# Side-chain changes in a nanobody modelled against a bdelloid DED domain-containing protein

The starting design was a 120-residue nanobody (VHH) directed at a DED domain-containing protein from Bdelloidea.

Starting design: EVQVVESGGGLVQPGGSLRLSCAASGFTFSSLLKAMGWYRQAPGNQHERVAIIGDDGSTNYPDSVKGRFTISRDNAKNTGYLQMNSLKSEDTAVYYCAAIIRRGGTLMYWGQGTQVTVSS

Target: MDQNSLRLRTLLIDIGDKLSNDDRITLGFLLADDVPRRDLDTIARDKRTSMNIIWETLINRQKITPENVDYLILRLENIRRMDLVRQLKQYSSTVKSGNPVVKSSTSSDLFNRIDP

Predicted structure:
């Protein structure tokens, strides 16, 4: 049993449950390079469809790993869901407890260019 | 550096019309502009999607504005437009343009917003 993979998936389920329908549609445009159009269309068309198909695609393509959720942090910042960003940064800090500096929160210049 | 600038907001009576413009700049090729969208926020509310148009011309509207609002884009000018017809008091909000641009990754850039007020 991979406990880090379970923690990541549990977190992603919770994040997905907190996304509004508007968030899901907007996020779909930001994921277009990395998620097949069919899967993006599915979550846009049916408001009750779990985000899990999207999360599993991103995990399989290694855009999201237990050790690095920066890809998702940046995109949640883009859509102005700073509550979810804080949740992800807290998770990332916990996973990297041997190194308490949270590099997911500060190091990308793209994070600083999103603030409307 | 990417810039997004809205214009065209103002005061309008119920039933009236208004056209918003959004100019995006600071990137090399129009093909990098993957989508443009309009969002609105009234005081005390969350942002609401109003319209998105993709680079393939596809559009997306919530039921609250469908049939009344039309998004379009002029790729030669990297400019998007929102035509708002049959305006209602509940359409009163700050309207934000957003540009979705591919630059090493696909990210979203927001304007500063323009006020639309629908009032007698």
């Amino acid at each position: 049993m991979d406990q880090n993979s379970l923690r990541l998936r549990t977190l992603l389920i919770d994040i997905g449950d907190k996304l509004s329908n508007d968030d899901r549609i907007t996020l779909g445009f930001l994921l277009a390079d990395d998620v097949p159009r069919r899967d993006l269309d599915t979550i846009a068309r049916d408001k009750r469809t779990s985000m899990n198909i999207i999360w599993e695609t991103l995990i399989n393509r290694q855009k999201i790993t237990p050790e690095n959720v920066d890809y998702l942090i940046l995109r949640l910042e883009n859509i102005r869901r700073m509550d979810l960003v804080r949740q992800l940064k807290q998770y990332s800090s916990t996973v990297k407890s041997g190194n308490p500096v949270v590099k997911s929160s500060t190091s990308s210049d793209l994070f600083n260019r999103i603030d409307p | 550096e990417v810039q997004v600038v809205e214009s065209g907001g103002g005061l309008v009576q119920p039933g009236g019309s208004l056209r918003l413009s959004c100019a995006a700049s600071g990137f090399t090729f129009s093909s990098l502009l993957k989508a443009m969208g309009w969002y609105r926020q009234a005081p005390g509310n969350q942002h609401e999607r109003v319209a998105i148009i993709g680079d393939d011309g596809s559009t997306n509207y919530p039921d609250s504005v469908k049939g009344r609002f039309t998004i379009s884009r002029d790729n030669a000018k990297n400019t998007g437009y929102l035509q708002m017809n049959s305006l209602k008091s509940e359409d009163t909000a700050v309207y934000y343009c957003a540009a979705i641009i591919r630059r090493g990754g696909t990210l979203m850039y927001w304007g500063q917003g323009t006020q639309v007020t629908v009032s007698s």

All structures and binding effects described here were computed, not measured. Residues are numbered sequentially along each chain, not by an antibody scheme.

The nanobody sat on a largely helical surface. Its Ala35 (CDR1), Ile52 (CDR2) and Ile100 (CDR3) gathered around target Phe29, and CDR3 also covered target Leu30, Leu74 and Asn78. Binder Arg49, Asp56 and Arg102 formed salt bridges with target Asp22, Arg37 and Asp33, respectively, while the framework reached target Thr26 and Arg80. Each mutant was built from, and compared with, the best design so far, termed the template.

## A35M and R102K

Binder Ala35 rested against target Phe29, and binder Arg102 paired with target Asp33. The predicted consequence of A35M with R102K was essentially preserved binding, and the template was retained. The methionine still met the aromatic ring and the lysine kept the salt bridge, suggesting that either positive side chain could serve at position 102.

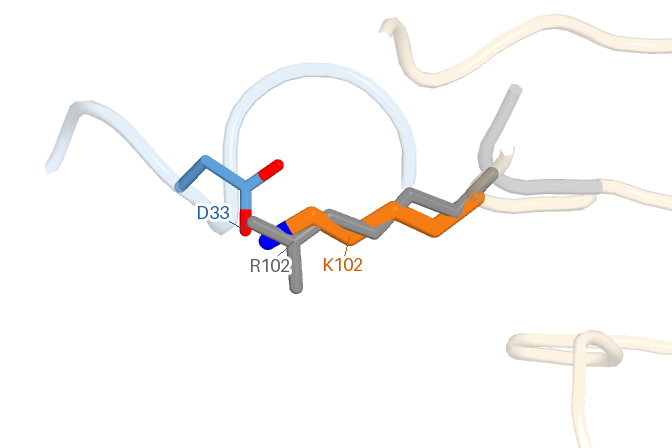
R102K beside target Asp33, with the old side chain in gray, the new one in orange and the target in blue. Throughout, dashed lines are the polar contacts of just the one model drawn; some don't hold up in repeat predictions, and the text doesn't count them.

## G105L and L107F

In CDR3, Gly105 grazed target Arg75, while Leu107 lay against target Leu74 and Asn78. According to the model, G105L with L107F likely had little effect on binding, and neither was adopted. The new leucine remained peripheral, and the phenylalanine met target Asn78 but not Leu74. A large aromatic group thus seemed tolerable at 107, at least in this pairing.

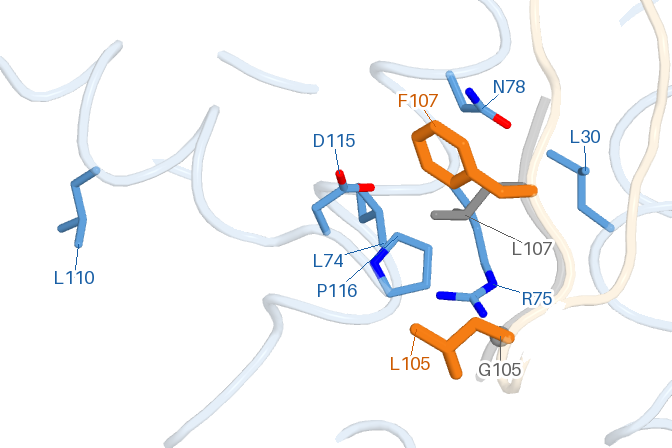
L107F and G105L, shown with target residues including Leu30, Leu74, Arg75 and Asn78.

## D56L and L107D

Two changes were made to the binder: D56L, at the CDR2 partner of target Arg37, and L107D, at the leucine contacting target Leu74 and Asn78. The predicted outcome for binding was a decline. The pose shifted, the salt bridge disappeared, and the new aspartate only brushed target Asn78. Placing a carboxylate beside a hydrophobic surface was plausibly costly, although the two changes were not separated.

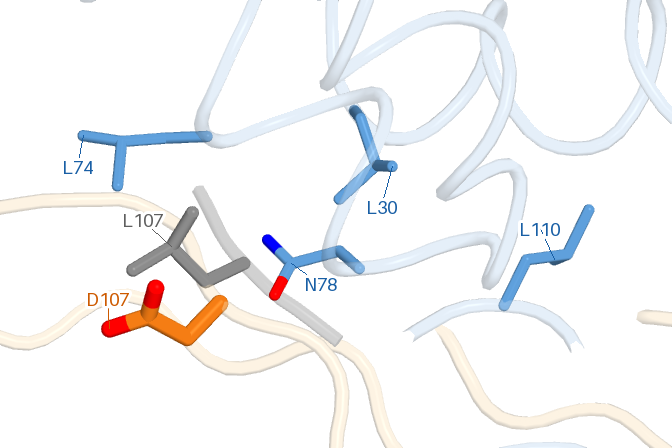
L107D, shown with target Leu30, Leu74, Asn78 and Leu110.

## L32D and N60H

Leu32 in CDR1 had no stable target contact, and Asn60 in CDR2 scarcely reached target Ile25. The L32D and N60H changes helped predicted binding, and this mutant became the template. In a shifted pose, the histidine settled against target Ile25. Binder Arg49 gained a hydrogen bond to target Thr26, which binder Ile52 now also contacted, while binder Leu107 left target Asn78. The imidazole ring may have offered the isoleucine a broader surface than the amide had. Binder Asp32 made no lasting contact, but an indirect contribution could not be excluded.

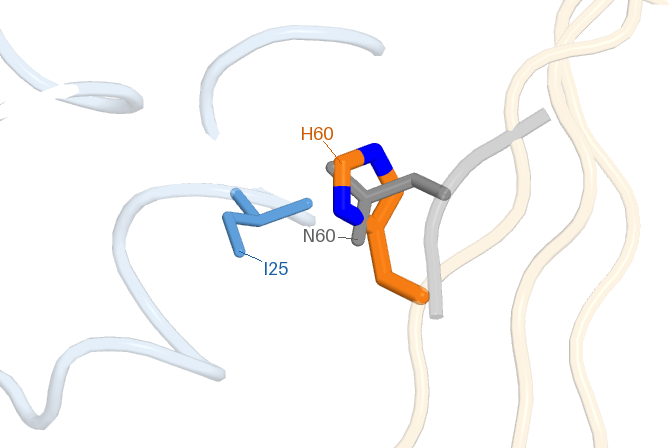
N60H beside target Ile25.

## D55R and H60I

Within CDR2, Asp55 had no regular partner on the target, whereas His60 leaned on target Ile25. In the model, D55R with H60I seemed to hurt binding greatly. The arginine found no partner, the isoleucine hardly reached target Ile25, and binder Arg49 and Ile52 both lost their hold on target Thr26. Hydrophobicity alone was apparently insufficient at position 60, though the charge reversal at 55 may also have mattered.

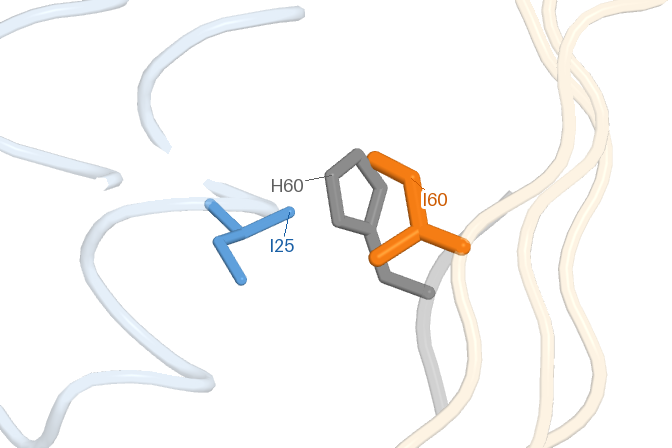
H60I beside target Ile25.

## S58A and H60N

The changes evaluated were S58A, at a CDR2 serine skimming target Phe29, and H60N, which restored the original residue opposite target Ile25. The resulting mutant was predicted to bind far more loosely than the template. The alanine made no stable contact, the asparagine made only a marginal one, and the same links to target Thr26 were lost as in the preceding mutant. This repetition suggested that binder His60 helped seat the neighbouring interface.

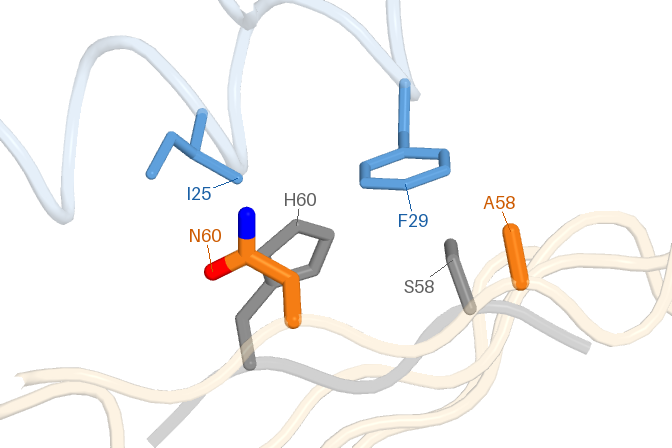
H60N and S58A, shown with target Ile25 and Phe29.

## G54A and L107I

Gly54 in CDR2 lay at the edge of target Phe29, and binder Leu107 contacted target Leu74. The computed consequence of G54A with L107I was greatly weakened binding. The alanine gained contact with the ring, but the salt bridge to target Arg37 was lost, and the isoleucine left target Leu74. The added methyl group may have displaced CDR2, or isoleucine, which branches near the backbone, may have fitted poorly.

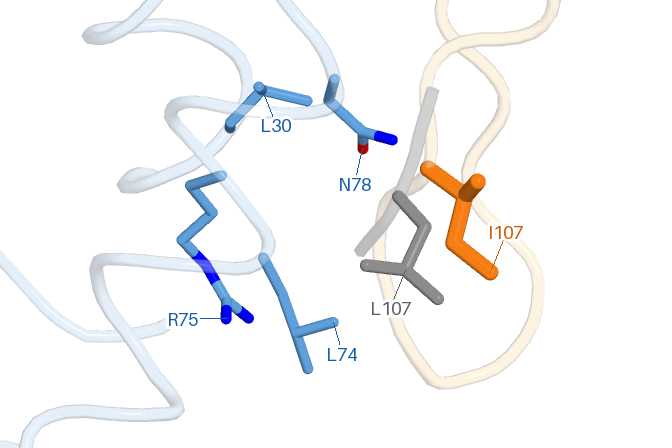
L107I, shown with target Leu30, Leu74, Arg75 and Asn78.

## F29S and R102K

The binder's own Phe29, in CDR1, made no sustained target contact, while its Arg102 paired with target Asp33. By the model's account, F29S with R102K likely enhanced binding, and both were carried into the template. The lysine kept the salt bridge and the serine stayed off the interface. Binder Leu107 gained contact with target Arg75, while binder Met108 withdrew from target Thr26 and Leu30. Because R102K had been neutral alongside A35M, F29S may have contributed indirectly, but the contacts did not clearly explain the gain.

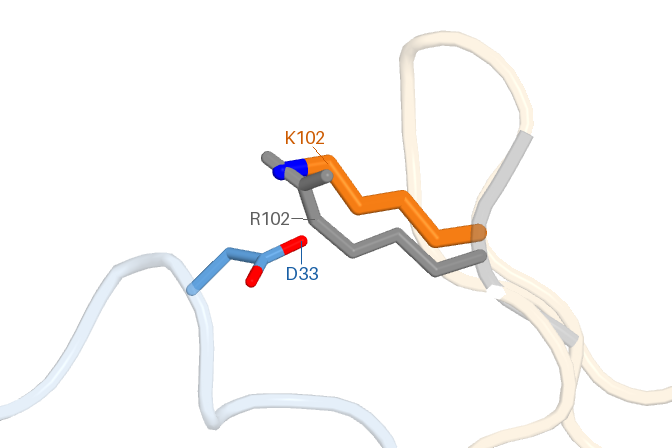
R102K beside target Asp33.

## G54A and L107D

The binder received G54A, at the glycine bordering target Phe29, and L107D, at the leucine now resting on target Leu74 and Arg75. The modelled outcome was a steep decline in binding. The alanine again met the ring, and the salt bridge to target Arg37 again disappeared. The aspartate lost both of the leucine's partners, and binder Thr106 lost its backbone hydrogen bond to target Arg75. Crowding in CDR2 and lost nonpolar contact in CDR3 were both plausible causes.

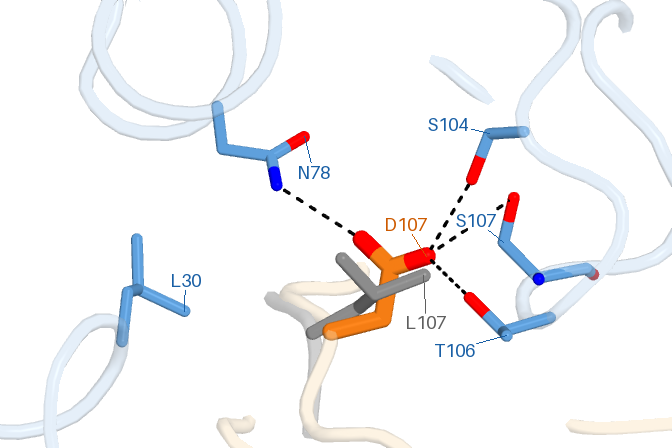
L107D, with the old binder laid onto the new pose and target residues including Leu30 and Asn78.

## H60K and G105E

Binder His60 contacted target Ile25, whereas binder Gly105 had no consistent partner. The H60K and G105E changes hurt predicted binding. The lysine still reached target Ile25, and the glutamate formed a salt bridge with target Arg75, yet binder Arg49 and Ile52 disengaged from target Thr26. That loss accompanied every replacement of the histidine, suggesting that its shape mattered and that the added ion pair did not compensate.

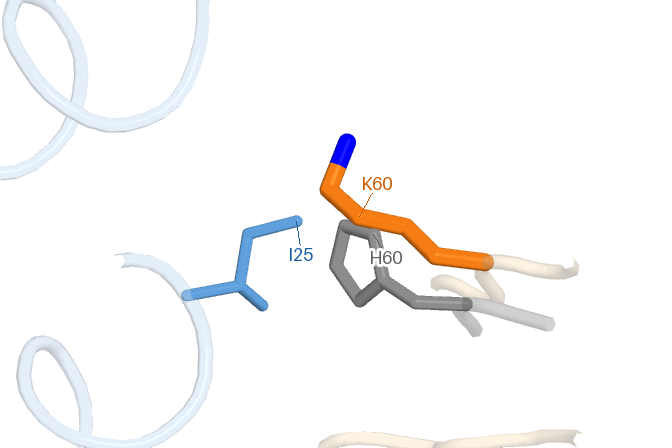
H60K beside target Ile25.

## A35V and S58Q

Binder Ala35 sat against target Phe29, which binder Ser58 touched only lightly. A35V with S58Q seemed to hurt modelled binding severely. The valine kept the ring contact, but the glutamine found no stable partner, and binder Arg49 lost hydrogen bonds to target Thr26 and the backbone of target Asp22. Since methionine had been tolerated at 35, size alone was an unlikely explanation. Valine's rigid branching or the loss of the serine may have been responsible.

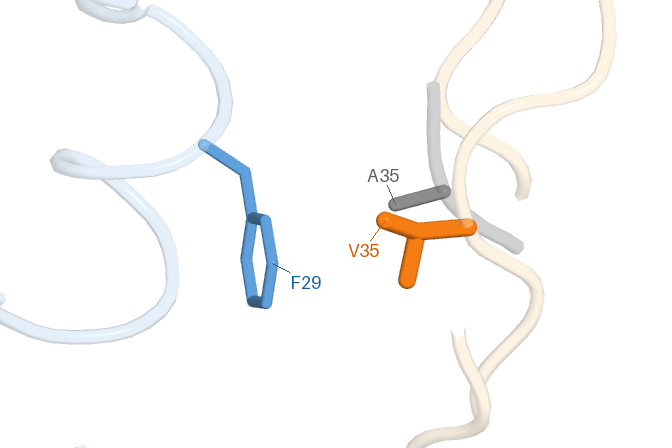
A35V beside target Phe29.

## D56G and I100V

Under evaluation were D56G, at the aspartate paired with target Arg37, and I100V, at the CDR3 isoleucine covering target Phe29 and Leu30. The mutant was predicted to bind about as tightly as the template, which was kept. The valine preserved both hydrophobic contacts, while the glycine gave up the salt bridge. That bridge therefore appeared dispensable, and its loss was probably not the main problem in earlier mutants.

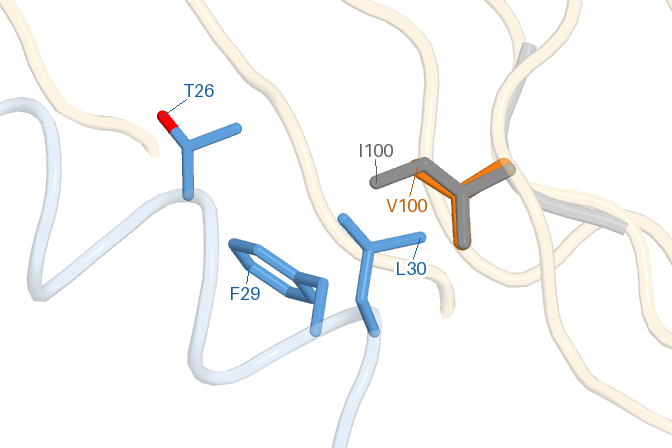
I100V, shown with target Thr26, Phe29 and Leu30.

## D56Y and L107V

Binder Asp56 paired with target Arg37, and binder Leu107 lay across target Leu74 and Arg75. The predicted consequence of D56Y with L107V was much weaker binding. The tyrosine lay against target Arg37, but the valine only skimmed target Leu30 and Asn78, and the backbone hydrogen bond from binder Thr106 to target Arg75 was lost. Given the tolerance of glycine at 56, shortening residue 107 was the likelier cause, although tyrosine's bulk could have contributed.

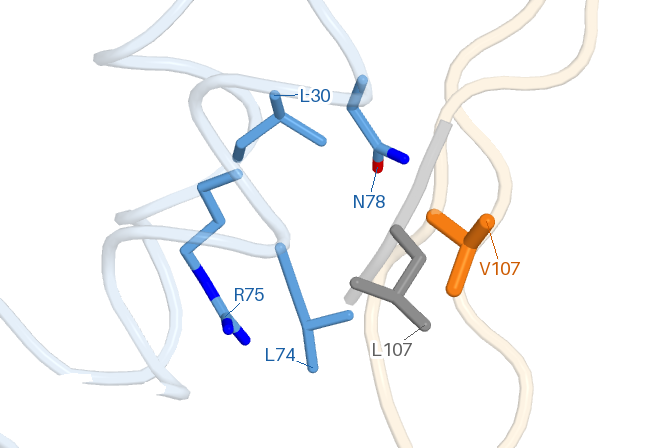
L107V, shown with target Leu30, Leu74, Arg75 and Asn78.

## I100L and T106Y

In CDR3, Ile100 covered target Phe29 and Leu30, and Thr106 hydrogen-bonded to target Asp33 and, through its backbone, to target Arg75. The model indicated that I100L with T106Y likely diminished binding sharply. The leucine retained only target Phe29, while the tyrosine spread over target Leu30, Ala32 and Asp33 without either hydrogen bond. The pose shifted, and binder Ala35 left target Phe29. The bulky ring may have levered the nanobody out of position, though its effect was not isolated.

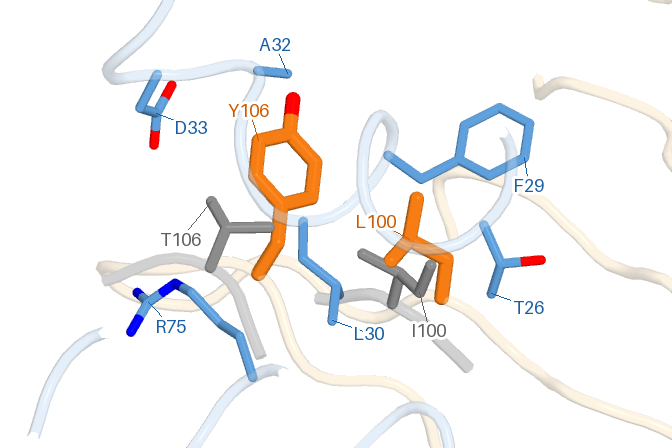
T106Y and I100L, shown with target Thr26, Phe29, Leu30, Ala32, Asp33 and Arg75.

## G54R and I100V

The binder was changed by G54R, at the glycine grazing target Phe29, and I100V, at the isoleucine over target Phe29 and Leu30. The computed outcome for binding was a large decline. The arginine pressed against target Phe29, the pose moved, and the valine was left with only glancing contacts. I100V had been tolerated alongside D56G, so the arginine was the probable cause, consistent with there being little room for a side chain at 54.

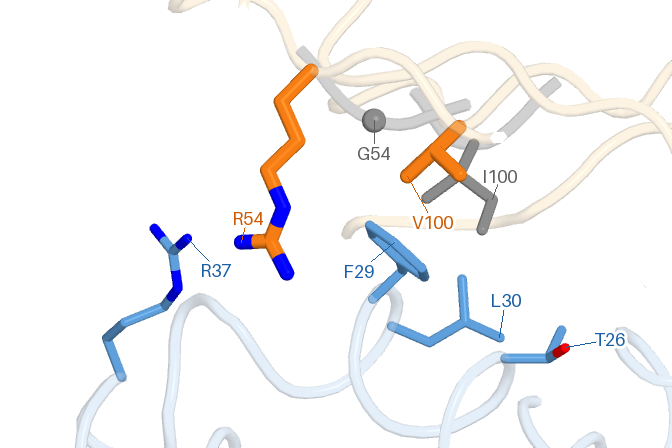
I100V and G54R, shown with target Thr26, Phe29, Leu30 and Arg37.

## K34V and M108T

Lys34 in CDR1 brushed target Phe29, while Met108 in CDR3 rested on target Asn78 and formed a backbone hydrogen bond with it. The K34V and M108T changes hurt predicted binding badly. The valine met target Phe29 more fully, and the threonine added hydrogen bonds to target Asn78. However, binder Thr106 and Leu107 lost their contacts with target Arg75, and binder Trp110 lost its hydrogen bond to the backbone of target Asn78. The local gains may have come at the expense of the wider CDR3 fit.

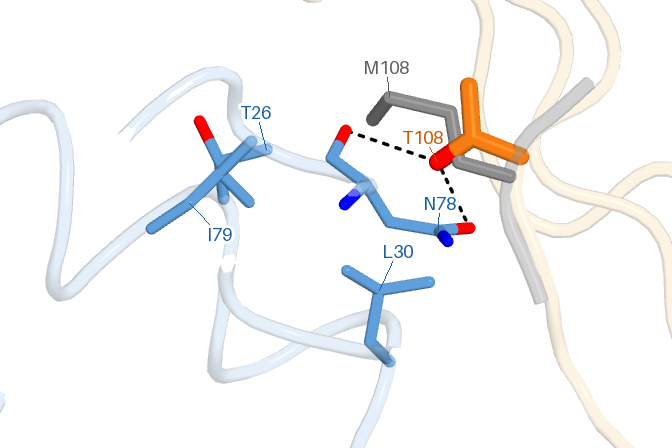
M108T, shown with target Thr26, Leu30, Asn78 and Ile79.

## The design carrying F29S, L32D, N60H and R102K

The best design combined L32D and N60H with F29S and R102K. It was predicted to bind far better than the starting design, and its interface was modelled with confidence.

Final design: EVQVVESGGGLVQPGGSLRLSCAASGFTSSSDLKAMGWYRQAPGNQHERVAIIGDDGSTHYPDSVKGRFTISRDNAKNTGYLQMNSLKSEDTAVYYCAAIIKRGGTLMYWGQGTQVTVSS

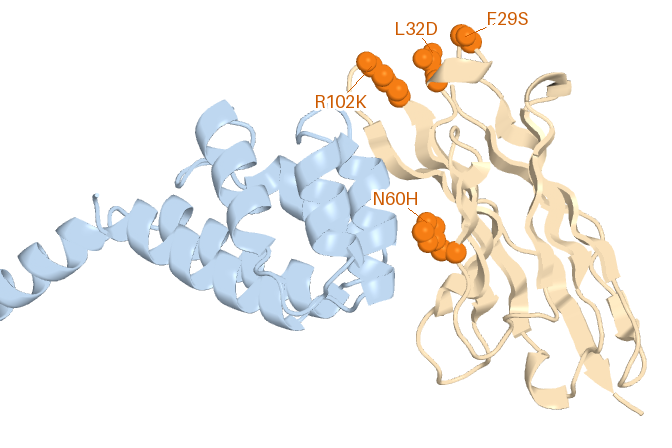
The final complex, with the target in pale blue, the binder in pale orange and the side chains that differ from the start as orange spheres.

The predictions favored a nonpolar cover over target Phe29 and Leu30, supplied by binder Ala35, Ile52 and Ile100, with valine tolerated at 100. They also favored histidine at binder position 60 against target Ile25, and leucine at 107 against target Leu74 and Arg75. Around these, the preferred design used binder Arg49 to hold target Asp22 and Thr26, a positive residue at 102 and threonine at 106 to engage target Asp33, and binder Met108, Trp110 and His47 to cover the region of target Asn78 and Arg80. The salt bridge to target Arg37 appeared optional.

Because changes came in pairs, individual assignments remained inferences. On that basis, the predictions disfavored replacing binder His60 or Ser58, adding a side chain at 54, placing bulk at 106, and using aspartate, isoleucine or valine at 107. Added contacts were generally not rewarded when existing links to target Thr26 or Arg75 were lost with them.